# Antibody Fv substitutions against a Sphingomonas head-tail adaptor protein

The Fv covers a surface of the Sphingomonas head-tail adaptor protein made mostly of strands and loops, where valines and prolines lie among arginines and aspartates. All structures and outcomes described here come from a prediction model, and none is measured in a binding experiment.

Target sequence: MSGAGLAGLLRERVTVSRGDPVRDAQGGVSAVFAPVGTVWAGCVPDGERRWRIAMRPCDVAVGDRIERVAMQLRVVRVLADPRMPDRITLFAEEEP

Starting design: VH: EVQLVESGGGLVQPGGSLRLSCAASGFTFGEKFMNWVRQAPGKGLEWVGFIRSKELGDTTEYSTSVKGRFTISRDNSKNTLYLQMNSLRAEDTAVYYCARTHFTRGLDFWGQGTLVTVSS VL: DIQMTQSPSSLSASVGDRVTITCRASSSIDDLHWYQQKPGKAPKLLIYDVDKLESGVPSRFSGSGSGTDYTLTISSLQPEDFATYYCQQDESVIQTFGQGTKLEIK

Structure prediction before any mutation:
Amino acid sequence: MSGAGLAGLLRERVTVSRGDPVRDAQGGVSAVFAPVGTVWAGCVPDGERRWRIAMRPCDVAVGDRIERVAMQLRVVRVLADPRMPDRITLFAEEEP
Amino acid sequence: EVQLVESGGGLVQPGGSLRLSCAASGFTFGEKFMNWVRQAPGKGLEWVGFIRSKELGDTTEYSTSVKGRFTISRDNSKNTLYLQMNSLRAEDTAVYYCARTHFTRGLDFWGQGTLVTVSS
Amino acid sequence: DIQMTQSPSSLSASVGDRVTITCRASSSIDDLHWYQQKPGKAPKLLIYDVDKLESGVPSRFSGSGSGTDYTLTISSLQPEDFATYYCQQDESVIQTFGQGTKLEIK
């Protein structure tokens, strides 16, 4: 049942970073990312180079970076289910 | 510089209605969760409710003491947070603060509050 | 709802004293914040995420704890620390504050 203790699901400390995009001559985007904060998260693989991340509701946004011990991820989608108001789900992709 | 300024407080009779405003500046308003917190005279702090970021659909949550009577909304184009209070009771008498949530770090900026007095 | 109970409700201390204020949650939580409020002023965030100092807060303030028991410590009390202190949990959907601890200078 989705009402089980949230703390038991959120076992990894991750850093969320945000940056201002800077466009290069080829239209590629690079940014200087700065930490916004650290949160407890539950990170689960969700396909090739894709992850689903649970955390407490916060002002995370698409384009934010999730820094884990061994990898960096980019948030591509944020989902808030009104039936589970104590959490949100991020969908993220691995960055090199 | 982050600033939050509440307005709209005053004297109102039990059963009446009142709308509070909180003007925000110095940050991207729609990116943040915004809260109302109240403090009855001589008492402690009580969280009233919040509105989530625009990214999360501006959805709201309320304390059990006000749910069904109070409505939080925001106008992101005017950087303004609102609290509509209906069916007011004497126990709603308090200074009402708006406050910003920064990520998961609690309430990092507060306004100076506006007094609501519910009295015959 | 998670109830937060602060202890003591009030306390008197002298400049230079080490002061400890406790906060107990009715069920286990992972995170907690501390606020300072001076008479006639809005509260001010002091410590977030149990033990992290908010920008501009003097290093004499510190926080610790886990589970249900949390503490705020002022290592050497200064005259400007005369205030009421609140703990807050925001882990559950409905957020709650402790009832406050009034710190008076003897």

Numbering is sequential along each chain. Binder residues are marked VH or VL, and all others belong to the target. At the start, VH F103 lies across V16, V36, G37, V39, C58 and D59, with VH F33 against P57 and C58. Salt bridges link VH E31 to R18, VH K32 to D59, VL D49 to R13 and VL D90 to R56. Each design is made from the best design so far and compared with it.

## Design 1: VH F33Y/VL D90T

VH F33Y/VL D90T lowers predicted affinity and is not kept. Beforehand, VH F33 in CDR-H1 rests on target P57 and C58, while VL D90 in CDR-L3 holds R56 by a salt bridge and a backbone hydrogen bond. The variant has no reliably modelled placement. Threonine cannot form that salt bridge, which may be the cost, but neither substitution is isolated here.

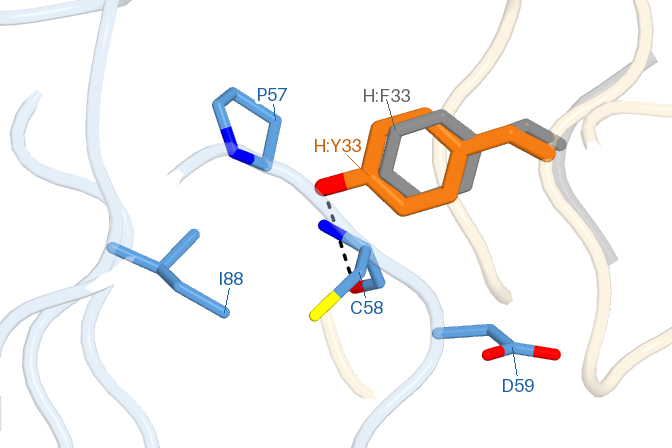
VH F33Y near target P57, C58 and D59, with the old side chain gray, the new one orange and target residues blue. Throughout, dashed lines are the polar contacts of just the one model drawn; only those that persist from model to model count as bonds in the text.

## Design 2: VH T104P

VH T104P is predicted to be damaging, so the starting design stays. The CDR-H3 threonine touches target strand residue V39, and the proline's contacts are unknown because the new complex is uncertain. Proline restricts the backbone and removes an amide hydrogen, either of which could disturb the loop here.

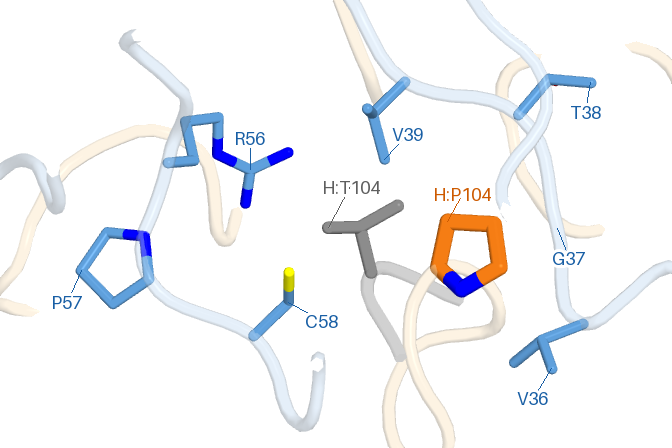
VH T104P, laid onto the earlier design's pose, near target G37, T38 and V39.

## Design 3: VH L56F

VH L56F is inferior by the score and is dropped. The leucine, in CDR-H2, makes a hydrophobic contact with target I88. A rigid aromatic ring may be too bulky for this spot, although there is no dependable pose in which to check.

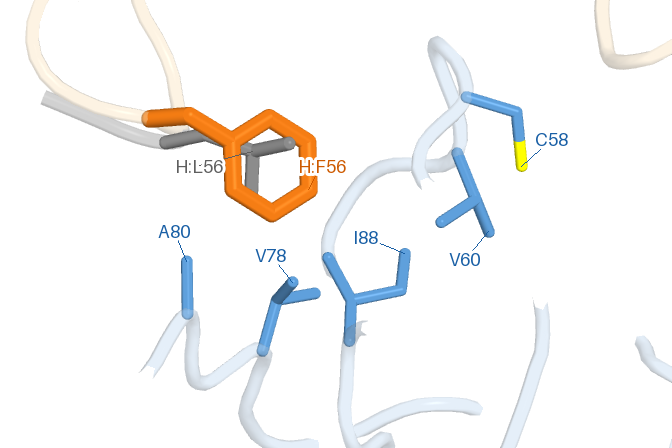
VH L56F near target V78, A80 and I88.

## Design 4: VH F33W/VL E91Y

The pair VH F33W/VL E91Y is expected to hurt and is not carried forward. It enlarges the ring that sits on target P57 and C58 and removes a CDR-L3 negative charge that grazes R56. Crowding or lost attraction could be responsible, but the variant cannot be placed with confidence.

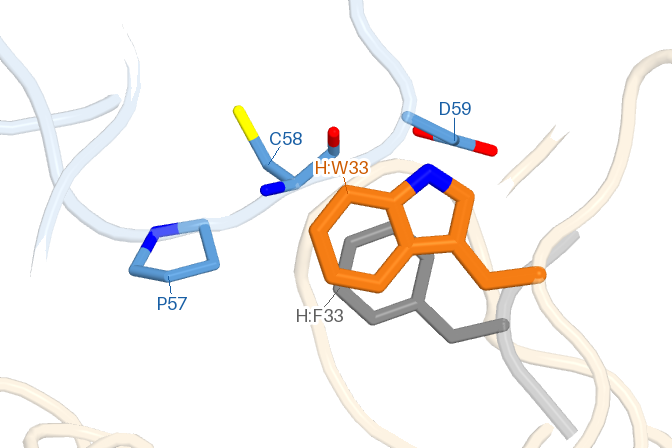
VH F33W beside target P57, C58 and D59.

## Design 5: VH L56Q

Predicted affinity is higher with VH L56Q, which becomes the best design so far. Where leucine touches target I88, glutamine hydrogen-bonds to the backbone of C58 and V60 and lies against V78 and A80. Elsewhere, VH F33 gains contact with D59, VH E55 with V62 and VH F103 with V60. The likely explanation is that this partly hydrophobic site also exposes backbone polar groups, which an amide can satisfy and leucine or phenylalanine cannot.

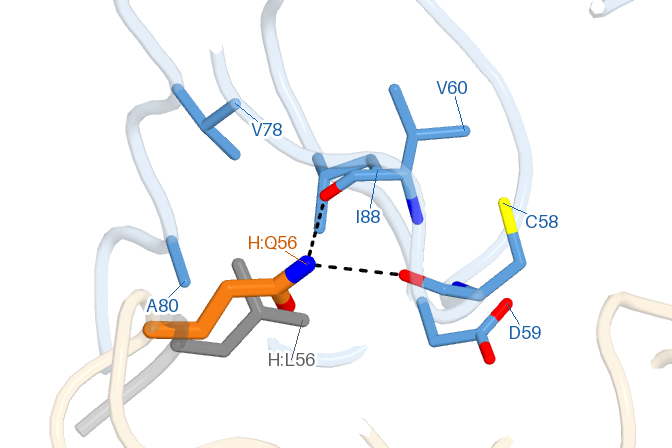
VH L56Q among target C58, V60, V78, A80 and I88.

## Design 6: VH H102E

VH H102E is computed to be strongly unfavorable and is discarded. The CDR-H3 histidine only brushes target V36 and D59, and the variant yields no trustworthy pose. A negative charge near D59 may be repelled, but such light contacts do not explain the size of the loss.

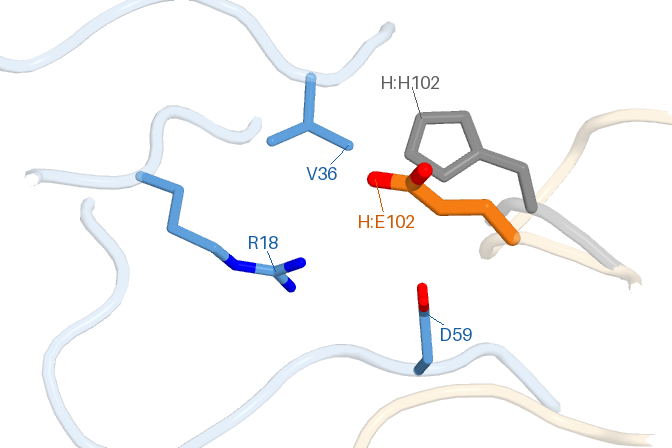
VH H102E, laid onto the earlier design's pose, near target R18, V36 and D59.

## Design 7: VH T101P/F103I

VH T101P/F103I is far superior by the score, and both CDR-H3 substitutions are carried forward. VH T101 has a marginal contact with target D59, whereas the proline has no steady partner. At VH 103, the phenylalanine's broad footprint narrows to V36, C58 and V60, and its backbone hydrogen bond to D59 disappears.

Target D59 instead gains a backbone hydrogen bond from VH F33 and packing from VH K32, which no longer sits close to the like-charged R18. On the other hand, VL D31 loses a salt bridge to R56, and the positive VH R105 approaches that arginine. Proline may set the loop's shape, and isoleucine may seat more snugly among the valines, but the credit cannot be divided.

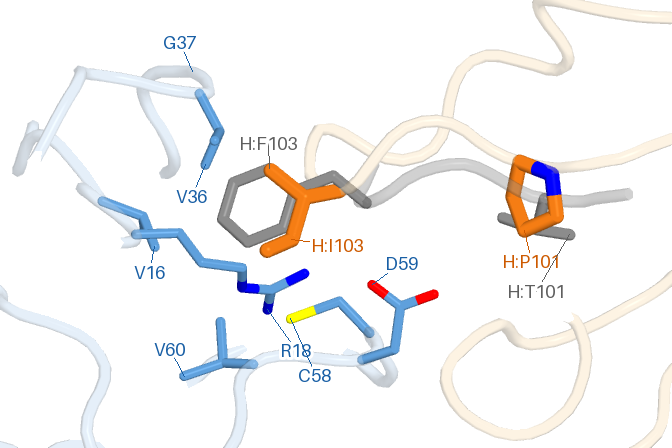
VH T101P and VH F103I with target V16, V36, C58, D59 and V60.

## Design 8: VH H102E

In the altered loop, VH H102E is again computed to be unfavorable, and histidine stays. The histidine now hydrogen-bonds to the backbone of target V36, while glutamate hardly reaches that residue. Contact between VH R105 and R56 is also lost. Histidine can donate a hydrogen bond and a carboxylate cannot, which may contribute here.

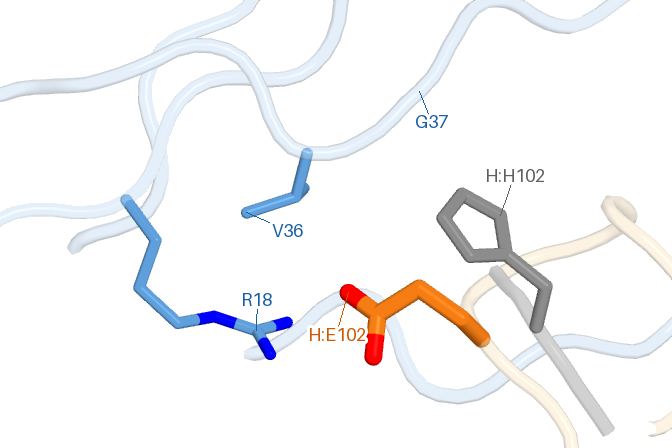
VH H102E beside target R18, V36 and G37.

## Design 9: VH T104G

VH T104G is predicted to be advantageous and joins the best design so far. Threonine by now rests on target G37 and T38, whereas glycine merely skims T38 and V39. The gains lie elsewhere: VH Q56 recovers a hydrogen bond to the V60 backbone, VH H102 settles against V36, and VH R105 leaves the like-charged R56. Together with the earlier proline result, this suggests that a small, flexible residue here lets its neighbors fit better.

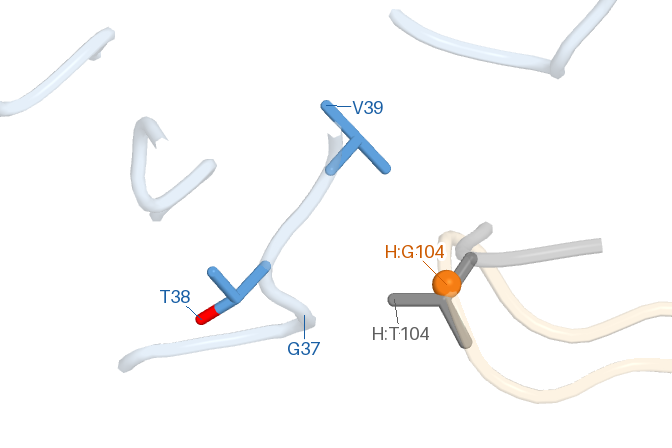
VH T104G beside target G37, T38 and V39.

## Design 10: VL E91D

Predicted affinity is essentially unchanged by VL E91D, so glutamate is retained. Both acids lie against target R56 and form a salt bridge with it. Aspartate adds a backbone hydrogen bond to R56, and VL D30 gains contact with A7, without net benefit. The charge pair appears to accommodate either side-chain length.

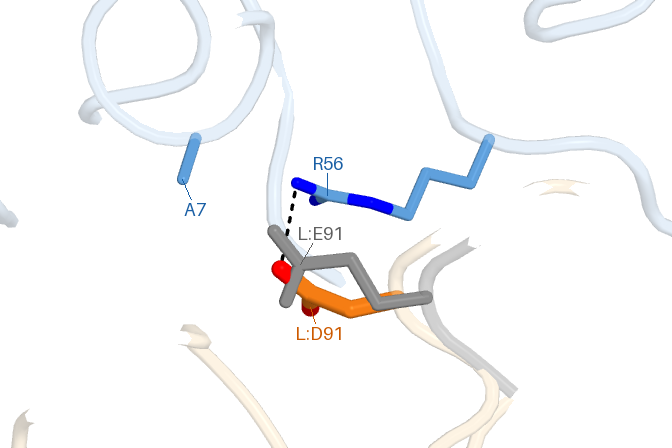
VL E91D with target A7 and R56.

## Design 11: VH F50L

VH F50L is expected to hurt and is set aside. The CDR-H2 phenylalanine makes only glancing contact with target P57, and leucine makes none that persists. This explains little, though the ring may support the surrounding binder loops.

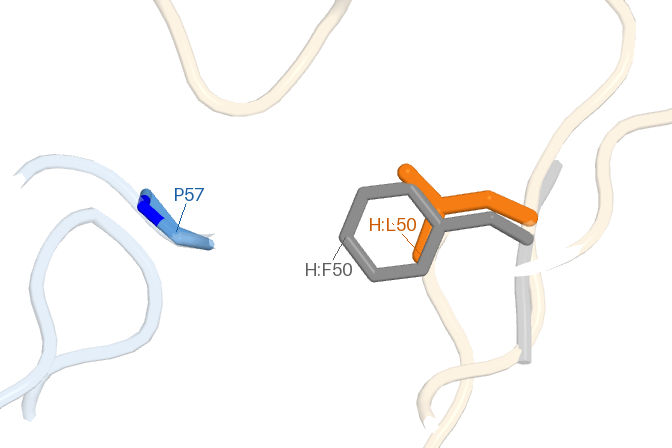
VH F50L near target P57.

## Design 12: VL D30R

VL D30R is predicted to be tolerated but brings no gain and is not adopted. The CDR-L1 aspartate touches target W40. Arginine keeps that contact, reaches A7 and hydrogen-bonds to the backbone of A7 and L10, while VL V93 loses contact with P85. That loss, or the cost of ordering a long side chain, may offset the new bonds.

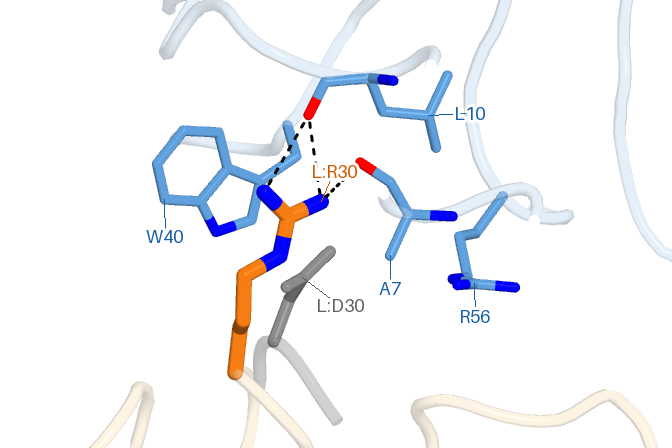
VL D30R near target A7, L10 and W40.

## Design 13: VH F33Y

Alone, VH F33Y is about level by the score, and phenylalanine remains. Both rings cover target P57, C58 and D59, and both residues make the backbone hydrogen bond to D59. Tyrosine adds a bond to the C58 backbone, which may only repay the cost of stripping water from its hydroxyl. This points toward VL D90T as the liability in design 1, although the background has since changed.

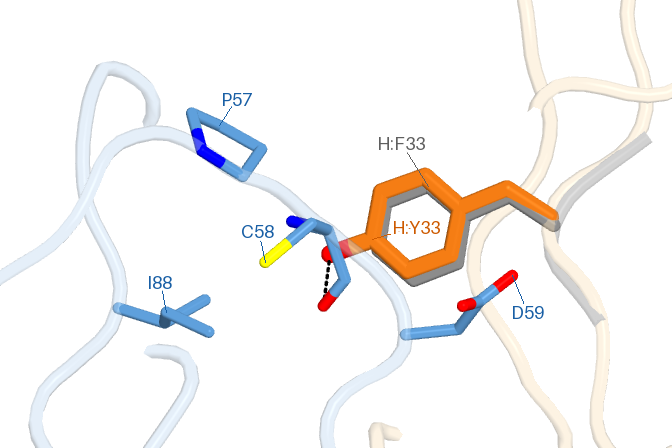
VH F33Y with target P57, C58, D59 and I88.

## Design 14: VH I103L/VL V93I

With VH I103L/VL V93I, predicted affinity is lower, and neither is kept. VH I103 now contacts target V16, V36, D59 and V60, and leucine trades the last two for G37 and V39. VH Q56 loses its bond to the V60 backbone, and VH H102 its packing against V36. In CDR-L3, VL I93 touches P85 and D86 just as valine does. The visible changes thus center on VH 103, though the pair does not isolate it.

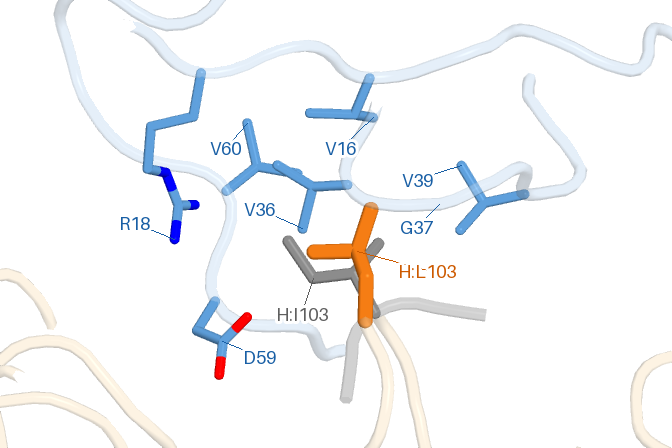
VH I103L among target V16, V36, G37, V39, D59 and V60.

## Design 15: VH G104K

VH G104K is predicted to be damaging, so glycine stays. Lysine makes fuller contact with target T38 and V39 but brings its positive charge close to R13. VH K32 also moves near R18, and VH H102 no longer rests on V36. Repulsion and a disturbed loop plausibly outweigh a new salt bridge between VL D30 and R11.

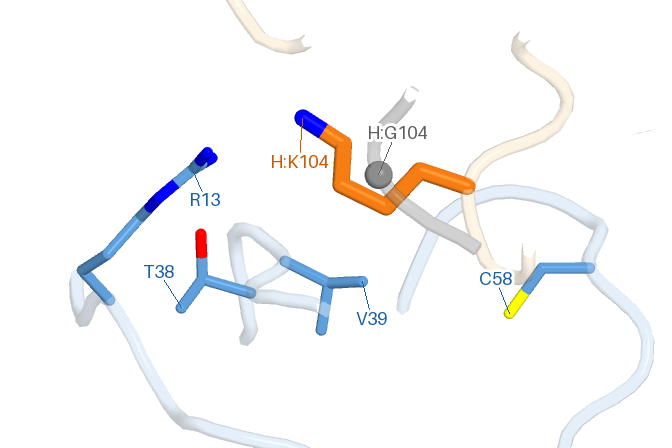
VH G104K near target R13, T38 and V39.

## Design 16: VH R52M/VL E91H

VH R52M/VL E91H is far inferior by the score and is rejected. In CDR-H2, VH R52 hydrogen-bonds to the backbone of target P85, whereas methionine leans on P57. Histidine at VL 91 still touches R56 and hydrogen-bonds to it, but the salt bridge is gone. VH Q56 also shifts from A80 to I88. Either lost polar interaction, or both, could account for the drop.

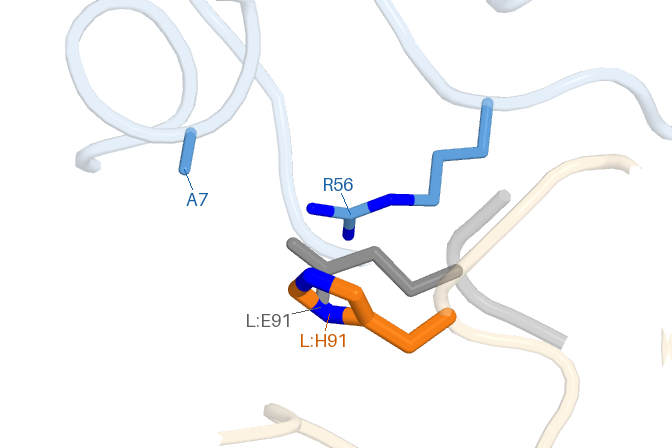
VL E91H with target A7 and R56.

## Design 17: VH I103L

By itself, VH I103L is computed to be unfavorable, and isoleucine is retained. Leucine keeps the contacts with target V16, V36, D59 and V60 and adds C58, yet VH Q56 again loses its hydrogen bond to the V60 backbone. Isoleucine branches closer to the main chain, and that shape may seat the binder in a way that preserves the bond.

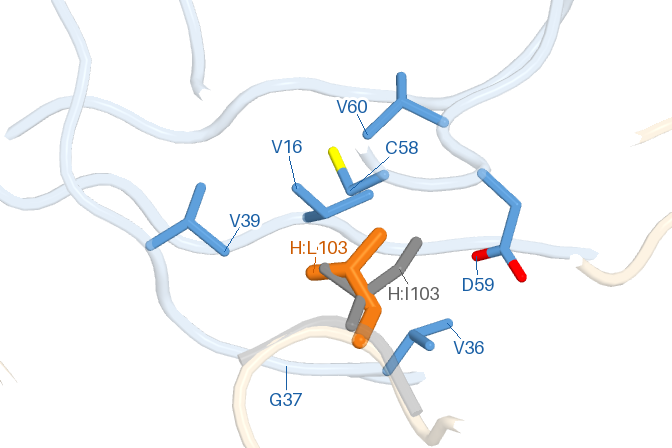
VH I103L among target V16, V36, C58, D59 and V60.

## Design 18: VH Q56N/I103L

Predicted affinity is much lower for VH Q56N/I103L, which is not kept. Asparagine still touches target A80 but lacks glutamine's contact with V78 and its bonds to the C58 and V60 backbone. Leucine holds V16, V36 and V60 but loses D59, while VH E55 gains V78. The drop exceeds that for VH I103L alone, suggesting that the shorter amide cannot reach the target backbone.

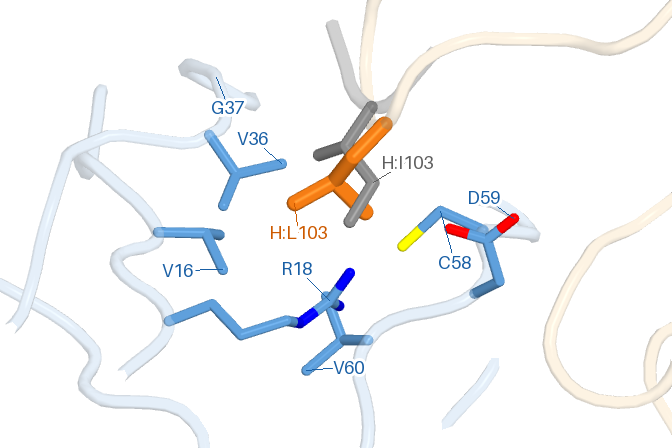
VH I103L near target V16, V36, D59 and V60.

## The final design

The overall best is design 9, which carries VH L56Q/T101P/F103I/T104G and an unchanged VL. It is far superior to the start by the score, and its interface is predicted with confidence.

Final sequence: VH: EVQLVESGGGLVQPGGSLRLSCAASGFTFGEKFMNWVRQAPGKGLEWVGFIRSKEQGDTTEYSTSVKGRFTISRDNSKNTLYLQMNSLRAEDTAVYYCARPHIGRGLDFWGQGTLVTVSS VL: DIQMTQSPSSLSASVGDRVTITCRASSSIDDLHWYQQKPGKAPKLLIYDVDKLESGVPSRFSGSGSGTDYTLTISSLQPEDFATYYCQQDESVIQTFGQGTKLEIK

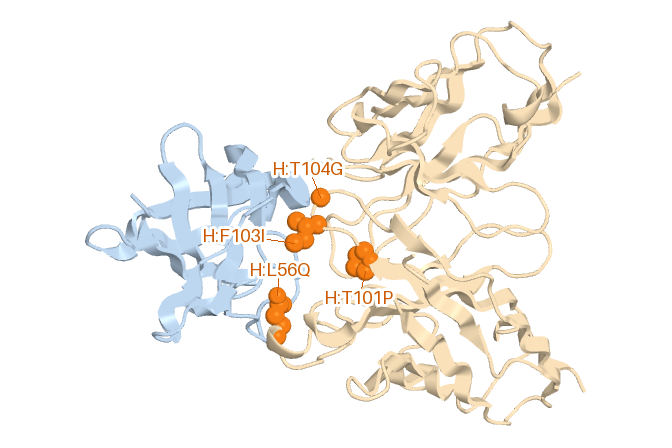
The whole final complex, with the target pale blue, the binder pale orange and side chains that differ from the start as orange spheres.

## What this target wants from a binder

The predictions favor a binder that engages both the backbone and the side chains of the target loop from R56 to V62. Glutamine at VH 56 reaches the C58 and V60 backbone, phenylalanine or tyrosine at VH 33 covers P57 to D59, and VH E55 bonds to the V62 backbone. Complementary charges accompany these contacts: VH K32 pairs with D59, an acid at VL 91 with R56, and VL D49 with the strand residue R13. VH R52 and VL V93 hold the loop containing P85.

Against the valine-rich strands, the favored CDR-H3 has proline at VH 101 together with isoleucine at VH 103, histidine at VH 102 to bond with the V36 backbone, and glycine at VH 104.

The predictions argue against hydrophobic or shortened side chains at VH 56, glutamate at VH 102, leucine at VH 50 or VH 103, proline or lysine at VH 104, and giving up VH R52 and the VL 91 acid together. Extra hydrogen bonds at VH 33, VL 30 or VL 91 bring no predicted gain.